A minibinder against tail completion protein gp17

Alanine-rich helices offer a partner little to grip, and charged side chains are costly to strip of water. The site considered here, on tail completion protein gp17 from the Rhizobium/Agrobacterium group, posed both problems: its alanines lie among lysines, an arginine and a histidine, with leucine and tyrosine nearby. A 77-residue helical minibinder was varied against it, each mutant being made from the best design so far, the incumbent. All structures and binding effects described here came from computation rather than measurement.

Target sequence: MMEETLLGLMLGNPAVAAHFGRNVYWVEVPQKERRKPNCVLRVVGTQPHYSFQGQTNLTRSRVQIDVRALSYLAAKSAARAVRKAVSGYRGGIIKAIFLDTERDLPDEDADLDNRVSQIFRVSIDIFIHHQENSNG

Starting binder sequence: SEKYKEALEEELKEVLIELLQEIARRYGKKISKKEAEKKLDKSPDFKEFVENMAEIMIEKNISPSEFAEIVEKEFLQ

Structure prediction before any mutation:
């Protein structure tokens, strides 16, 4: 599946692993996980590809990558590592990845260990062109 | 591993480049990545600093993100 391939790409990349370890998740961060930085991946749209011969086996998915960290520089640095790892990637059922946008999201405060900590967020939107159901 | 240490050294350099760019921005200046790299490369012992810091970070299990937090507090506050 595309989701497993993308996660494997990120966890297998040395720079991403240096920033996040294995702290990269689809959909949501586990409830008790408090380590930063973390990275959450969400499919925010899918579009099947059509040709003059009808629907192909190619799909275009929009994926939002949300990086959260305890400082501005940490968030920007971790997001850069992610951007570099995914930009232009081809492998398995992933045929192409295109960067769309990157945004600093509004900061949020969080209570971490009885202290209010500011959480810095960077969102990266990508488009993934991938095969559907390449046995996985 | 040797591959991890090389990745860590590169990430440390990138953090320091971004730090210089952010310092400049706060003084109303915009410097390019190449300009920031030049300033770092002119600093004595920069290469040795990065190599030694990467070894310390591996030994103490410090990530580039944690390094970024530390240098941000030291130089941007």
């Amino acid at each position: 599946m595309m989701e497993e391939t993308l996660l494997g790409l990120m966890l297998g990349n040395p720079a991403v692993a240096a920033h996040f370890g294995r702290n990269v998740y689809w959909v949501e961060v586990p409830q008790k996980e408090r380590r930063k930085p973390n990275c959450v991946l969400r499919v925010v749209g899918t579009q099947p590809h059509y040709s003059f011969q009808g629907q192909t086996n190619l799909t275009r998915s929009r994926v939002q990558i949300d990086v959260r960290a305890l400082s501005y520089l940490a968030a920007k640095s971790a997001a850069r590592a992610v951007r570099k790892a995914v930009s232009g990637y081809r492998g398995g059922i992933i045929k192409a990845i295109f960067l769309d946008t990157e945004r600093d999201l509004p900061d949020e405060d969080a209570d971490l260990d009885n202290r209010v900590s500011q959480i810095f967020r960077v969102s990266i939107d990508i488009f993934i062109h991938h095969q559907e159901n390449s046995n996985g | 591993s040797e591959k991890y240490k090389e990745a860590l050294e590169e990430e440390l350099k990138e953090v320091l480049i971004e730090l210089l760019q952010e310092i400049a921005r706060r003084y109303g200046k915009k410097i390019s990545k190449k300009e920031a790299e030049k300033k770092l490369d002119k600093s004595p012992d920069f290469k040795e600093f990065v190599e030694n810091m990467a070894e310390i970070m591996i030994e103490k299990n410090i990530s580039p993100s944690e390094f970024a937090e530390i240098v941000e507090k030291e130089f941007l506050q």

The starting binder engaged through helices 1 and 4. On helix 1, Tyr4, Ala7 and Glu11 lay against the target's Pro14 to His19 stretch, while the binder's Glu11, Glu14 and Glu18 all paired with target Arg80. Helix 4 ran from Pro64, beside target Ala18 and His19, to Glu72, beside target Ser71, Tyr72 and Leu73.

Modeling suggested that, on changing glutamate 18 to tryptophan and proline 64 to histidine, the binder lost a great deal of affinity. Its Glu18 had bonded to target Ser77 and Arg80, and its Pro64 had rested on target Ala18 and His19. The mutant could not be placed reliably, so lost charge and added bulk both remained suspects.

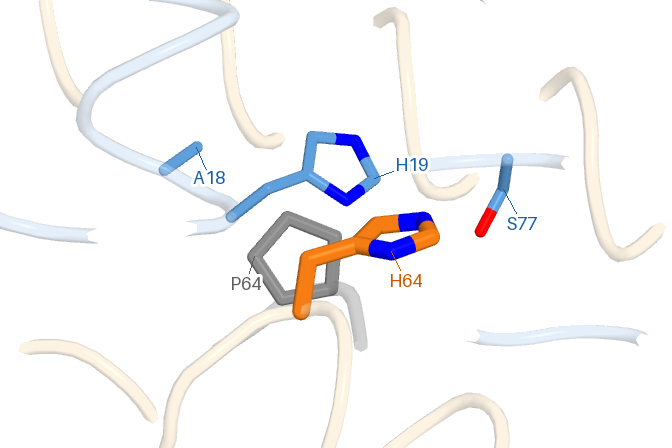
Proline 64 to histidine near target Ala18, His19 and Ser77, with the old side chain gray, the new one orange and target residues blue, as in all close-ups. The close-ups each come from a single predicted structure, whose polar contacts are dashed; the discussion ignores those that don't recur across predictions.

Between the incumbent and the glutamate 14 to arginine mutant, the better predicted binder was the incumbent. The new arginine still lay against target Arg80, but the salt bridge was gone and its charge sat near target Lys84. Attraction had probably become repulsion.

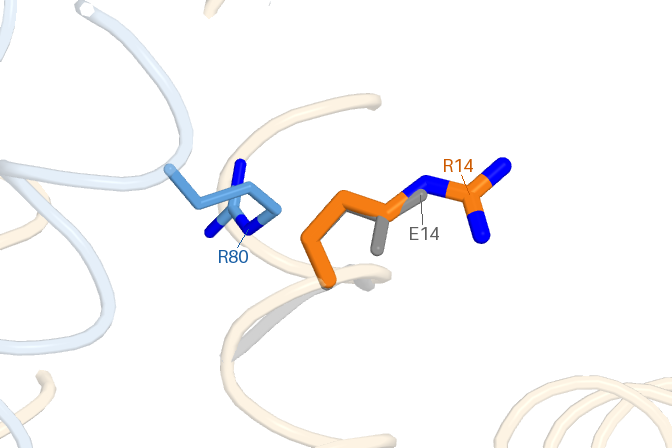
Glutamate 14 to arginine, beside target Arg80.

For glutamate 18 to aspartate, the prediction was improved binding, and this mutant became the incumbent. The shorter acid gave up the hydrogen bond to target Ser77 but bridged target Lys76 as well as Arg80. Binder Glu14 gained a salt bridge to target Lys84, while binder Glu11 lost its own to Arg80 and binder Lys33 came near Lys84. The gain may reflect acids spread more evenly over the basic patch.

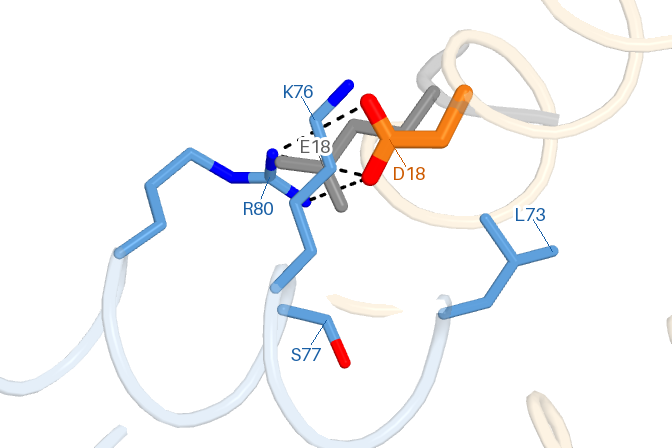
Glutamate 18 to aspartate, with target Leu73, Lys76, Ser77 and Arg80.

There was reason to expect that serine 65 to threonine, on helix 4, weakened binding. Threonine kept the hydrogen bond to target His19 and the contact with target Pro37, and also reached target Ala74. These contacts did not explain the loss, though a branched side chain may fit poorly here.

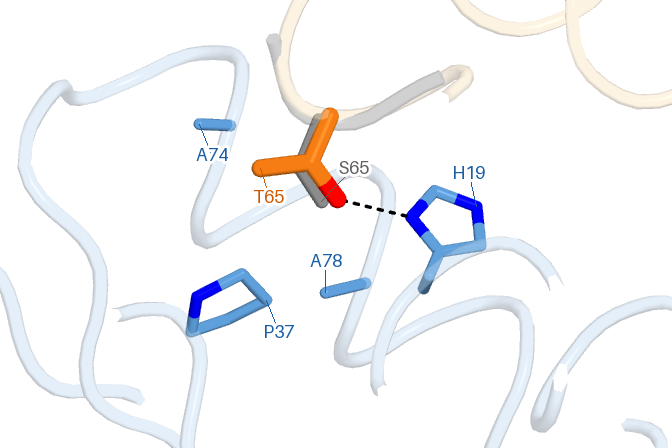
Serine 65 to threonine, among target His19, Pro37, Ala74 and Ala78.

With alanine 24 to glutamine and lysine 33 to arginine, the binder gained modeled affinity, and both substitutions were carried forward. The reason was obscure. Position 24 made no lasting target contact in either form, and position 33, on helix 2, merely traded one like-charged neighbor, target Lys84, for another, Arg80. Binder Asp18 even lost its salt bridge to target Lys76.

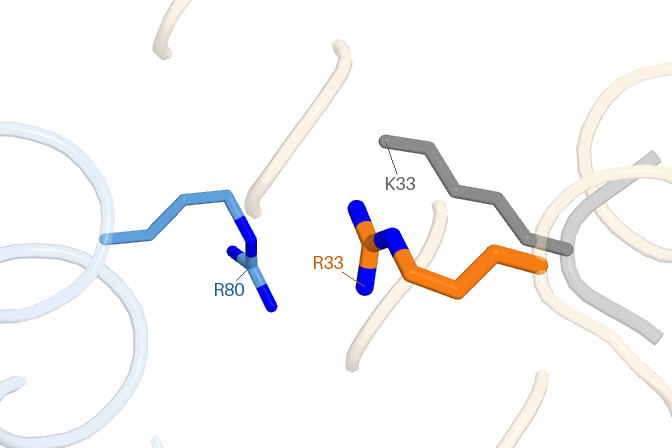
Lysine 33 to arginine, near target Arg80.

Comparing the incumbent with the mutant carrying tyrosine 4 to serine and proline 64 to isoleucine, neither was predicted to bind appreciably better. Serine lost the tyrosine's contact with target Ala18, while isoleucine covered target Ala18 and His19 as proline had. Among other shifts, binder Ser65 lost its hydrogen bond to His19. The substitutions may have been neutral or may have offset each other, and neither was kept.

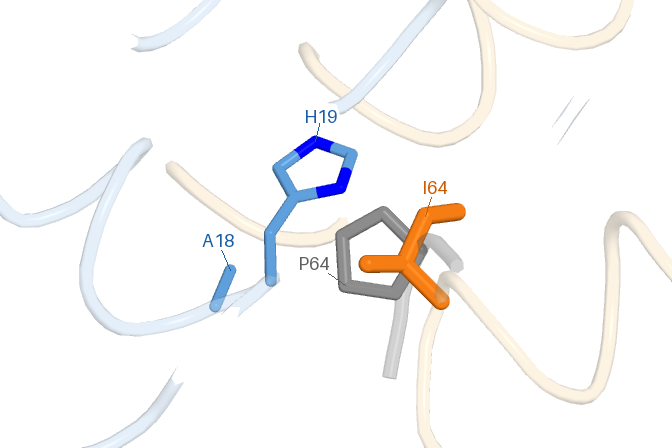
Proline 64 to isoleucine, against target Ala18 and His19.

For glutamate 22 to leucine with arginine 33 to glutamine, the upshot was poorer predicted binding. Leucine settled on target Tyr72 and Leu73, where glutamate had only grazed Tyr72. Glutamine removed a positive charge near target Arg80, and binder Asp18 regained its bridge to target Lys76. All of this looked favorable, so the contacts left the result unexplained.

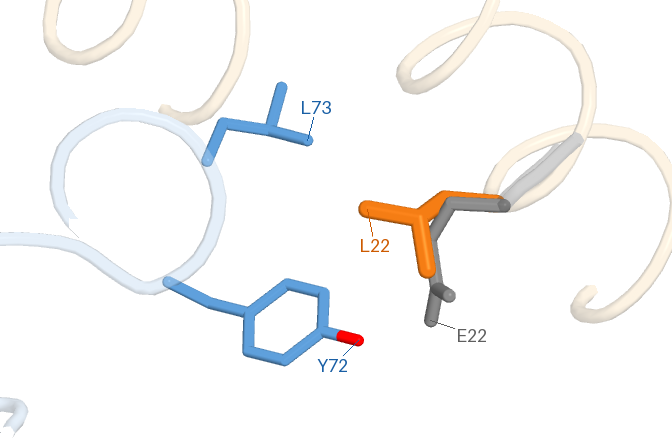
Glutamate 22 to leucine, beside target Tyr72 and Leu73.

Glutamate 14 to aspartate with proline 64 to alanine was expected to strengthen binding, and the pair entered the incumbent. Binder Asp14 stayed against target Arg80 but kept its salt bridge only to Lys84, which binder Glu11 now also engaged. Binder Ala64 preserved proline's packing and added a main-chain hydrogen bond to the backbone of target Ala18, plausibly because alanine has the amide hydrogen that proline lacks. Binder Tyr4 and Ala7 also reached target Ala17 and Ala15, respectively. The new backbone bond is an attractive explanation, but neither substitution was tested alone.

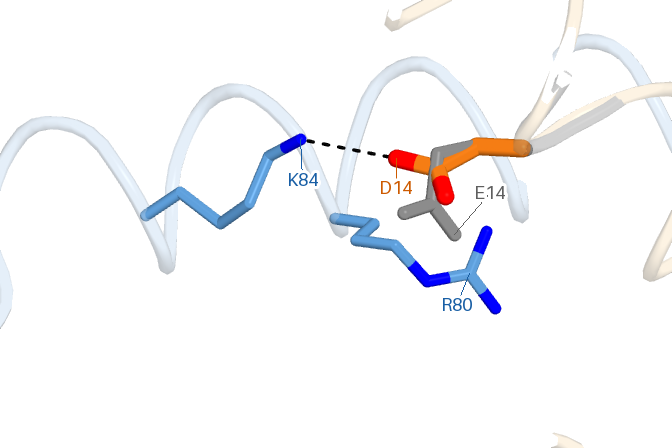
Glutamate 14 to aspartate, with target Arg80 and Lys84.

Modeling indicated that valine 71 to serine cost the binder affinity. This helix 4 valine had only brushed target Leu73. Serine made no persistent contact, and neighboring binder Glu72 lost its packing against target Ser71. The valine may have helped to seat the helix.

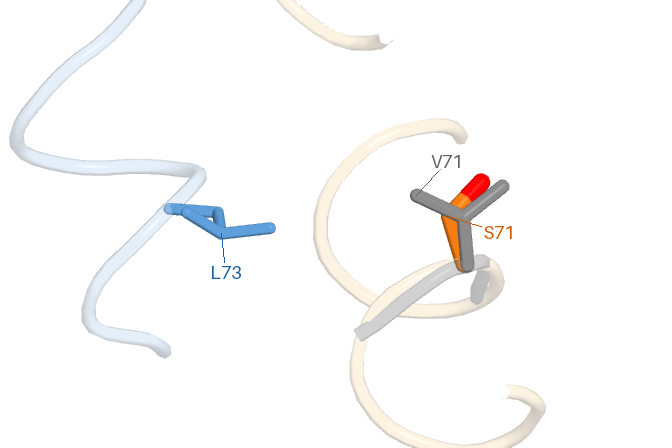
Valine 71 to serine, near target Leu73.

Set against the mutant with alanine 68 to isoleucine and glutamate 72 to lysine, the incumbent was by far the better predicted binder. Binder Ala68 had lain on target Leu73 and Ala74, and binder Glu72 had hydrogen-bonded to target Ser71 and the backbone of Tyr72 and Leu73. That backbone begins a helix, where free amide groups welcome an acid and should disfavor lysine. No dependable complex emerged, however, and crowding by isoleucine could also have contributed.

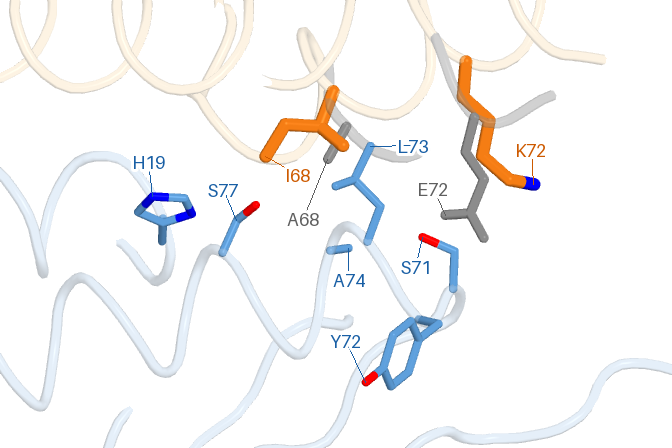
Glutamate 72 to lysine and alanine 68 to isoleucine, with target His19, Ser71, Tyr72, Leu73, Ala74 and Ser77.

For alanine 7 to leucine with alanine 68 to leucine, computed binding deteriorated sharply. Position 7 kept target Pro14 but lost Ala15, and position 68 kept target Leu73 but lost Ala74. Binder Tyr4 came away from target Ala17 and Ala18, and the helix 1 acids shifted toward target Arg80 and Ser77. The larger side chains probably propped apart surfaces that alanine had let meet.

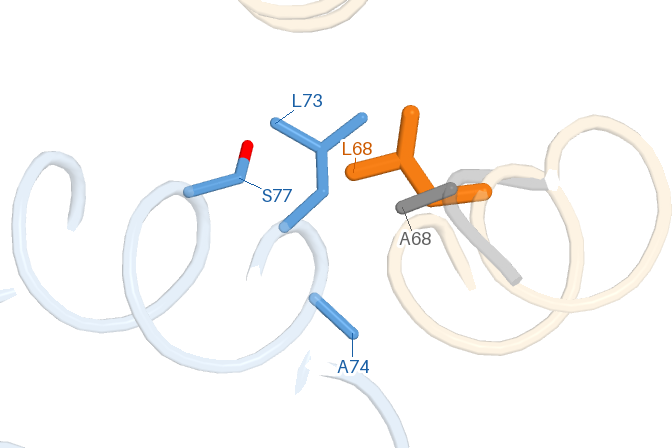
Alanine 68 to leucine, against target Leu73, Ala74 and Ser77.

There were grounds to expect much weaker binding from alanine 7 to phenylalanine with arginine 33 to tyrosine. Tyrosine lay against target Arg80 without the former like charge, but phenylalanine, like leucine before it, lost target Ala15, and binder Tyr4 again lost target Ala17. The repetition pointed to bulk at position 7, without isolating it.

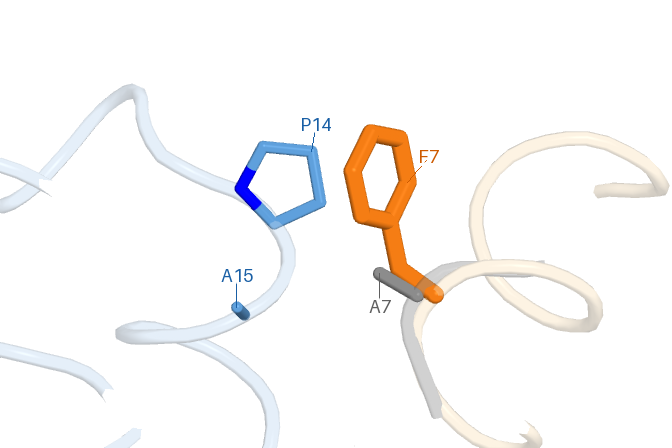
Alanine 7 to phenylalanine, beside target Pro14 and Ala15.

On changing glutamate 11 to lysine and alanine 64 to lysine, the binder lost much of its modeled affinity. Its Glu11 had hydrogen-bonded to target His19 and paired with target Lys84, and its Ala64 had sat close against target Ala18. No convincing binding mode remained, as might follow from either charge reversal or a long cation at a close approach.

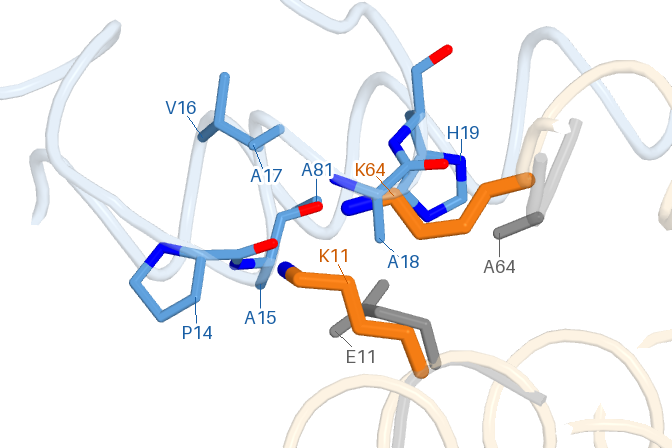
Glutamate 11 to lysine and alanine 64 to lysine, laid onto the incumbent's pose, with target Pro14 through His19 and Ala81.

Of the incumbent and the mutant with lysine 3 to arginine and valine 15 to alanine, the predictions preferred the incumbent. Arginine made fuller contact with target Pro14, but alanine lost valine's glancing touch on target Ser77, and binder Glu72 no longer packed against target Ser71. As at position 71, a valine may have been supporting the binder's own fold.

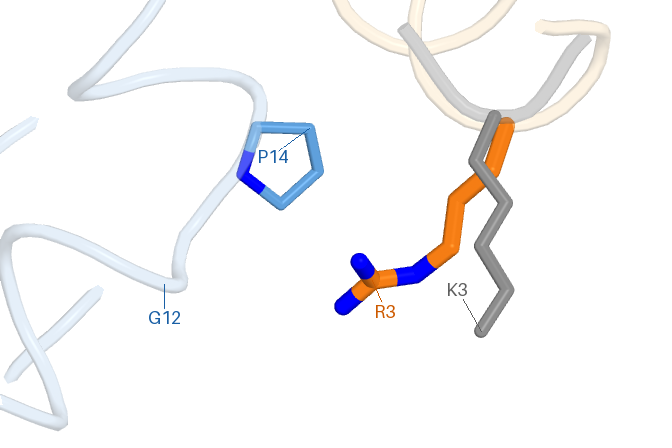
Lysine 3 to arginine, near target Gly12 and Pro14.

The verdict on aspartate 18 to glutamate with arginine 33 to lysine, both reversions, was weaker predicted binding. Glutamate kept the salt bridge to target Arg80 but lay on target Leu73 and Arg80 instead of Lys76, and lysine stayed near Arg80. This agreed with the earlier advantage of aspartate, although position 33 could have shared in the loss.

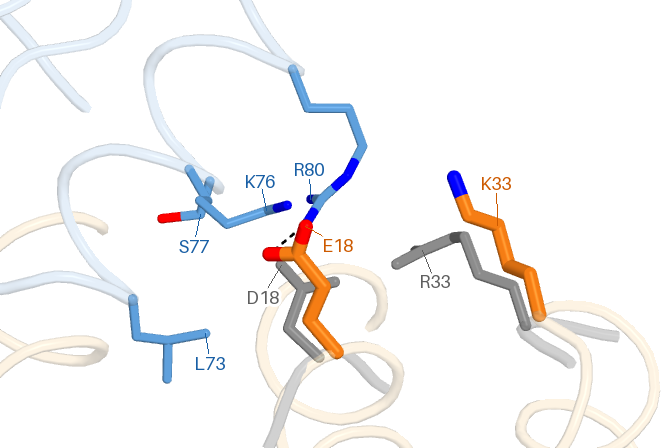
Aspartate 18 to glutamate and arginine 33 to lysine, with target Leu73, Lys76, Ser77 and Arg80.

Glutamate 72 to glutamine was expected to make binding far weaker. The amide retained the hydrogen bonds to target Ser71 and the backbone of Tyr72 and Leu73, though it packed only against Leu73. Because this lone substitution hardly altered size, it suggested that the negative charge itself mattered, probably by complementing the positive end of the target helix.

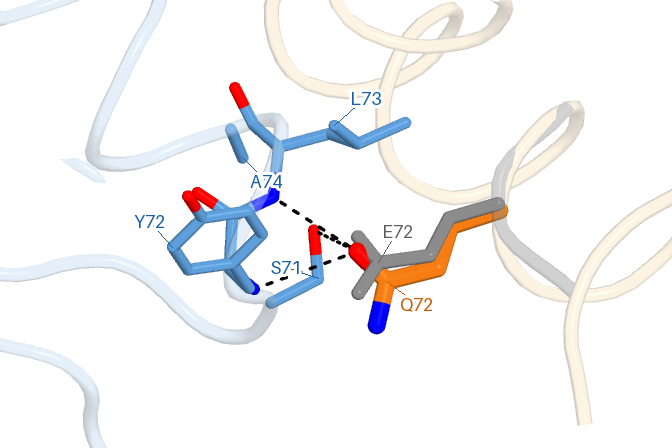
Glutamate 72 to glutamine, with target Ser71, Tyr72, Leu73 and Ala74.

Modeling suggested that alanine 64 to histidine with serine 65 to tyrosine cost a large amount of affinity. The original small residues had fitted against target Ala18, His19 and Pro37, and the mutant found no trustworthy placement. There was probably too little room for the pair of rings.

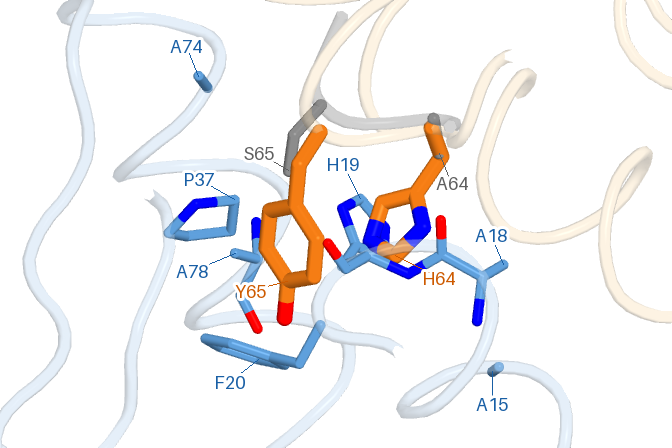
Alanine 64 to histidine and serine 65 to tyrosine, laid onto the incumbent's pose, with target residues including Ala18, His19, Phe20 and Pro37.

Between the incumbent and the mutant with leucine 8 to tryptophan and glutamate 72 to leucine, the incumbent was predicted to bind far better. The mutant's position on the target was uncertain. A leucine side chain cannot make glutamate's hydrogen bonds to target Ser71, Tyr72 and Leu73, and tryptophan may have added crowding where binder Leu8 had only skimmed target Ala18.

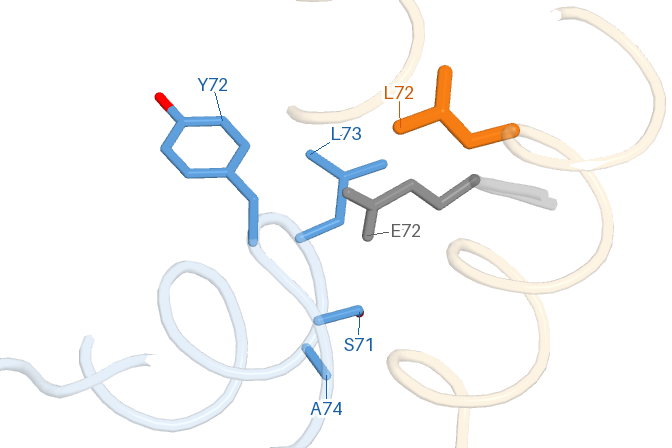
Glutamate 72 to leucine, laid onto the incumbent's pose, with target Ser71, Tyr72, Leu73 and Ala74.

The best design overall carried glutamate 14 to aspartate, glutamate 18 to aspartate, alanine 24 to glutamine, lysine 33 to arginine and proline 64 to alanine. It was predicted to bind far better than the starting design, with a confidently modeled interface.

Final binder sequence: SEKYKEALEEELKDVLIDLLQEIQRRYGKKISRKEAEKKLDKSPDFKEFVENMAEIMIEKNISASEFAEIVEKEFLQ

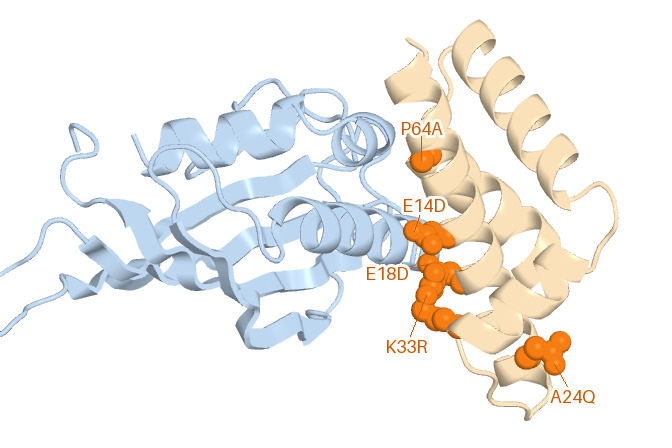
The whole final complex, with the target pale blue, the binder pale orange and side chains that differ from the start as orange spheres.

The predictions favored a binder that brought acids to the target's positive features and small residues to its alanine-rich surfaces. The clearest requirement was binder Glu72 at the start of the target's Tyr72 helix, where even glutamine fell far short. On helix 1, they favored Glu11, Asp14 and Asp18 facing target His19, Lys84, Arg80 and Lys76, with the benefit of the shorter acid isolated only at position 18. Close packing was best served by alanine at binder positions 7, 64 and 68 and serine at 65, although isoleucine at 64 was tolerated in one pairing. The predictions argued against positive charge at binder positions 11, 14 and 72, bulk at 7, 65 and 68, histidine or lysine at 64, and trimming the valines at 15 and 71, though much of that evidence came from paired substitutions.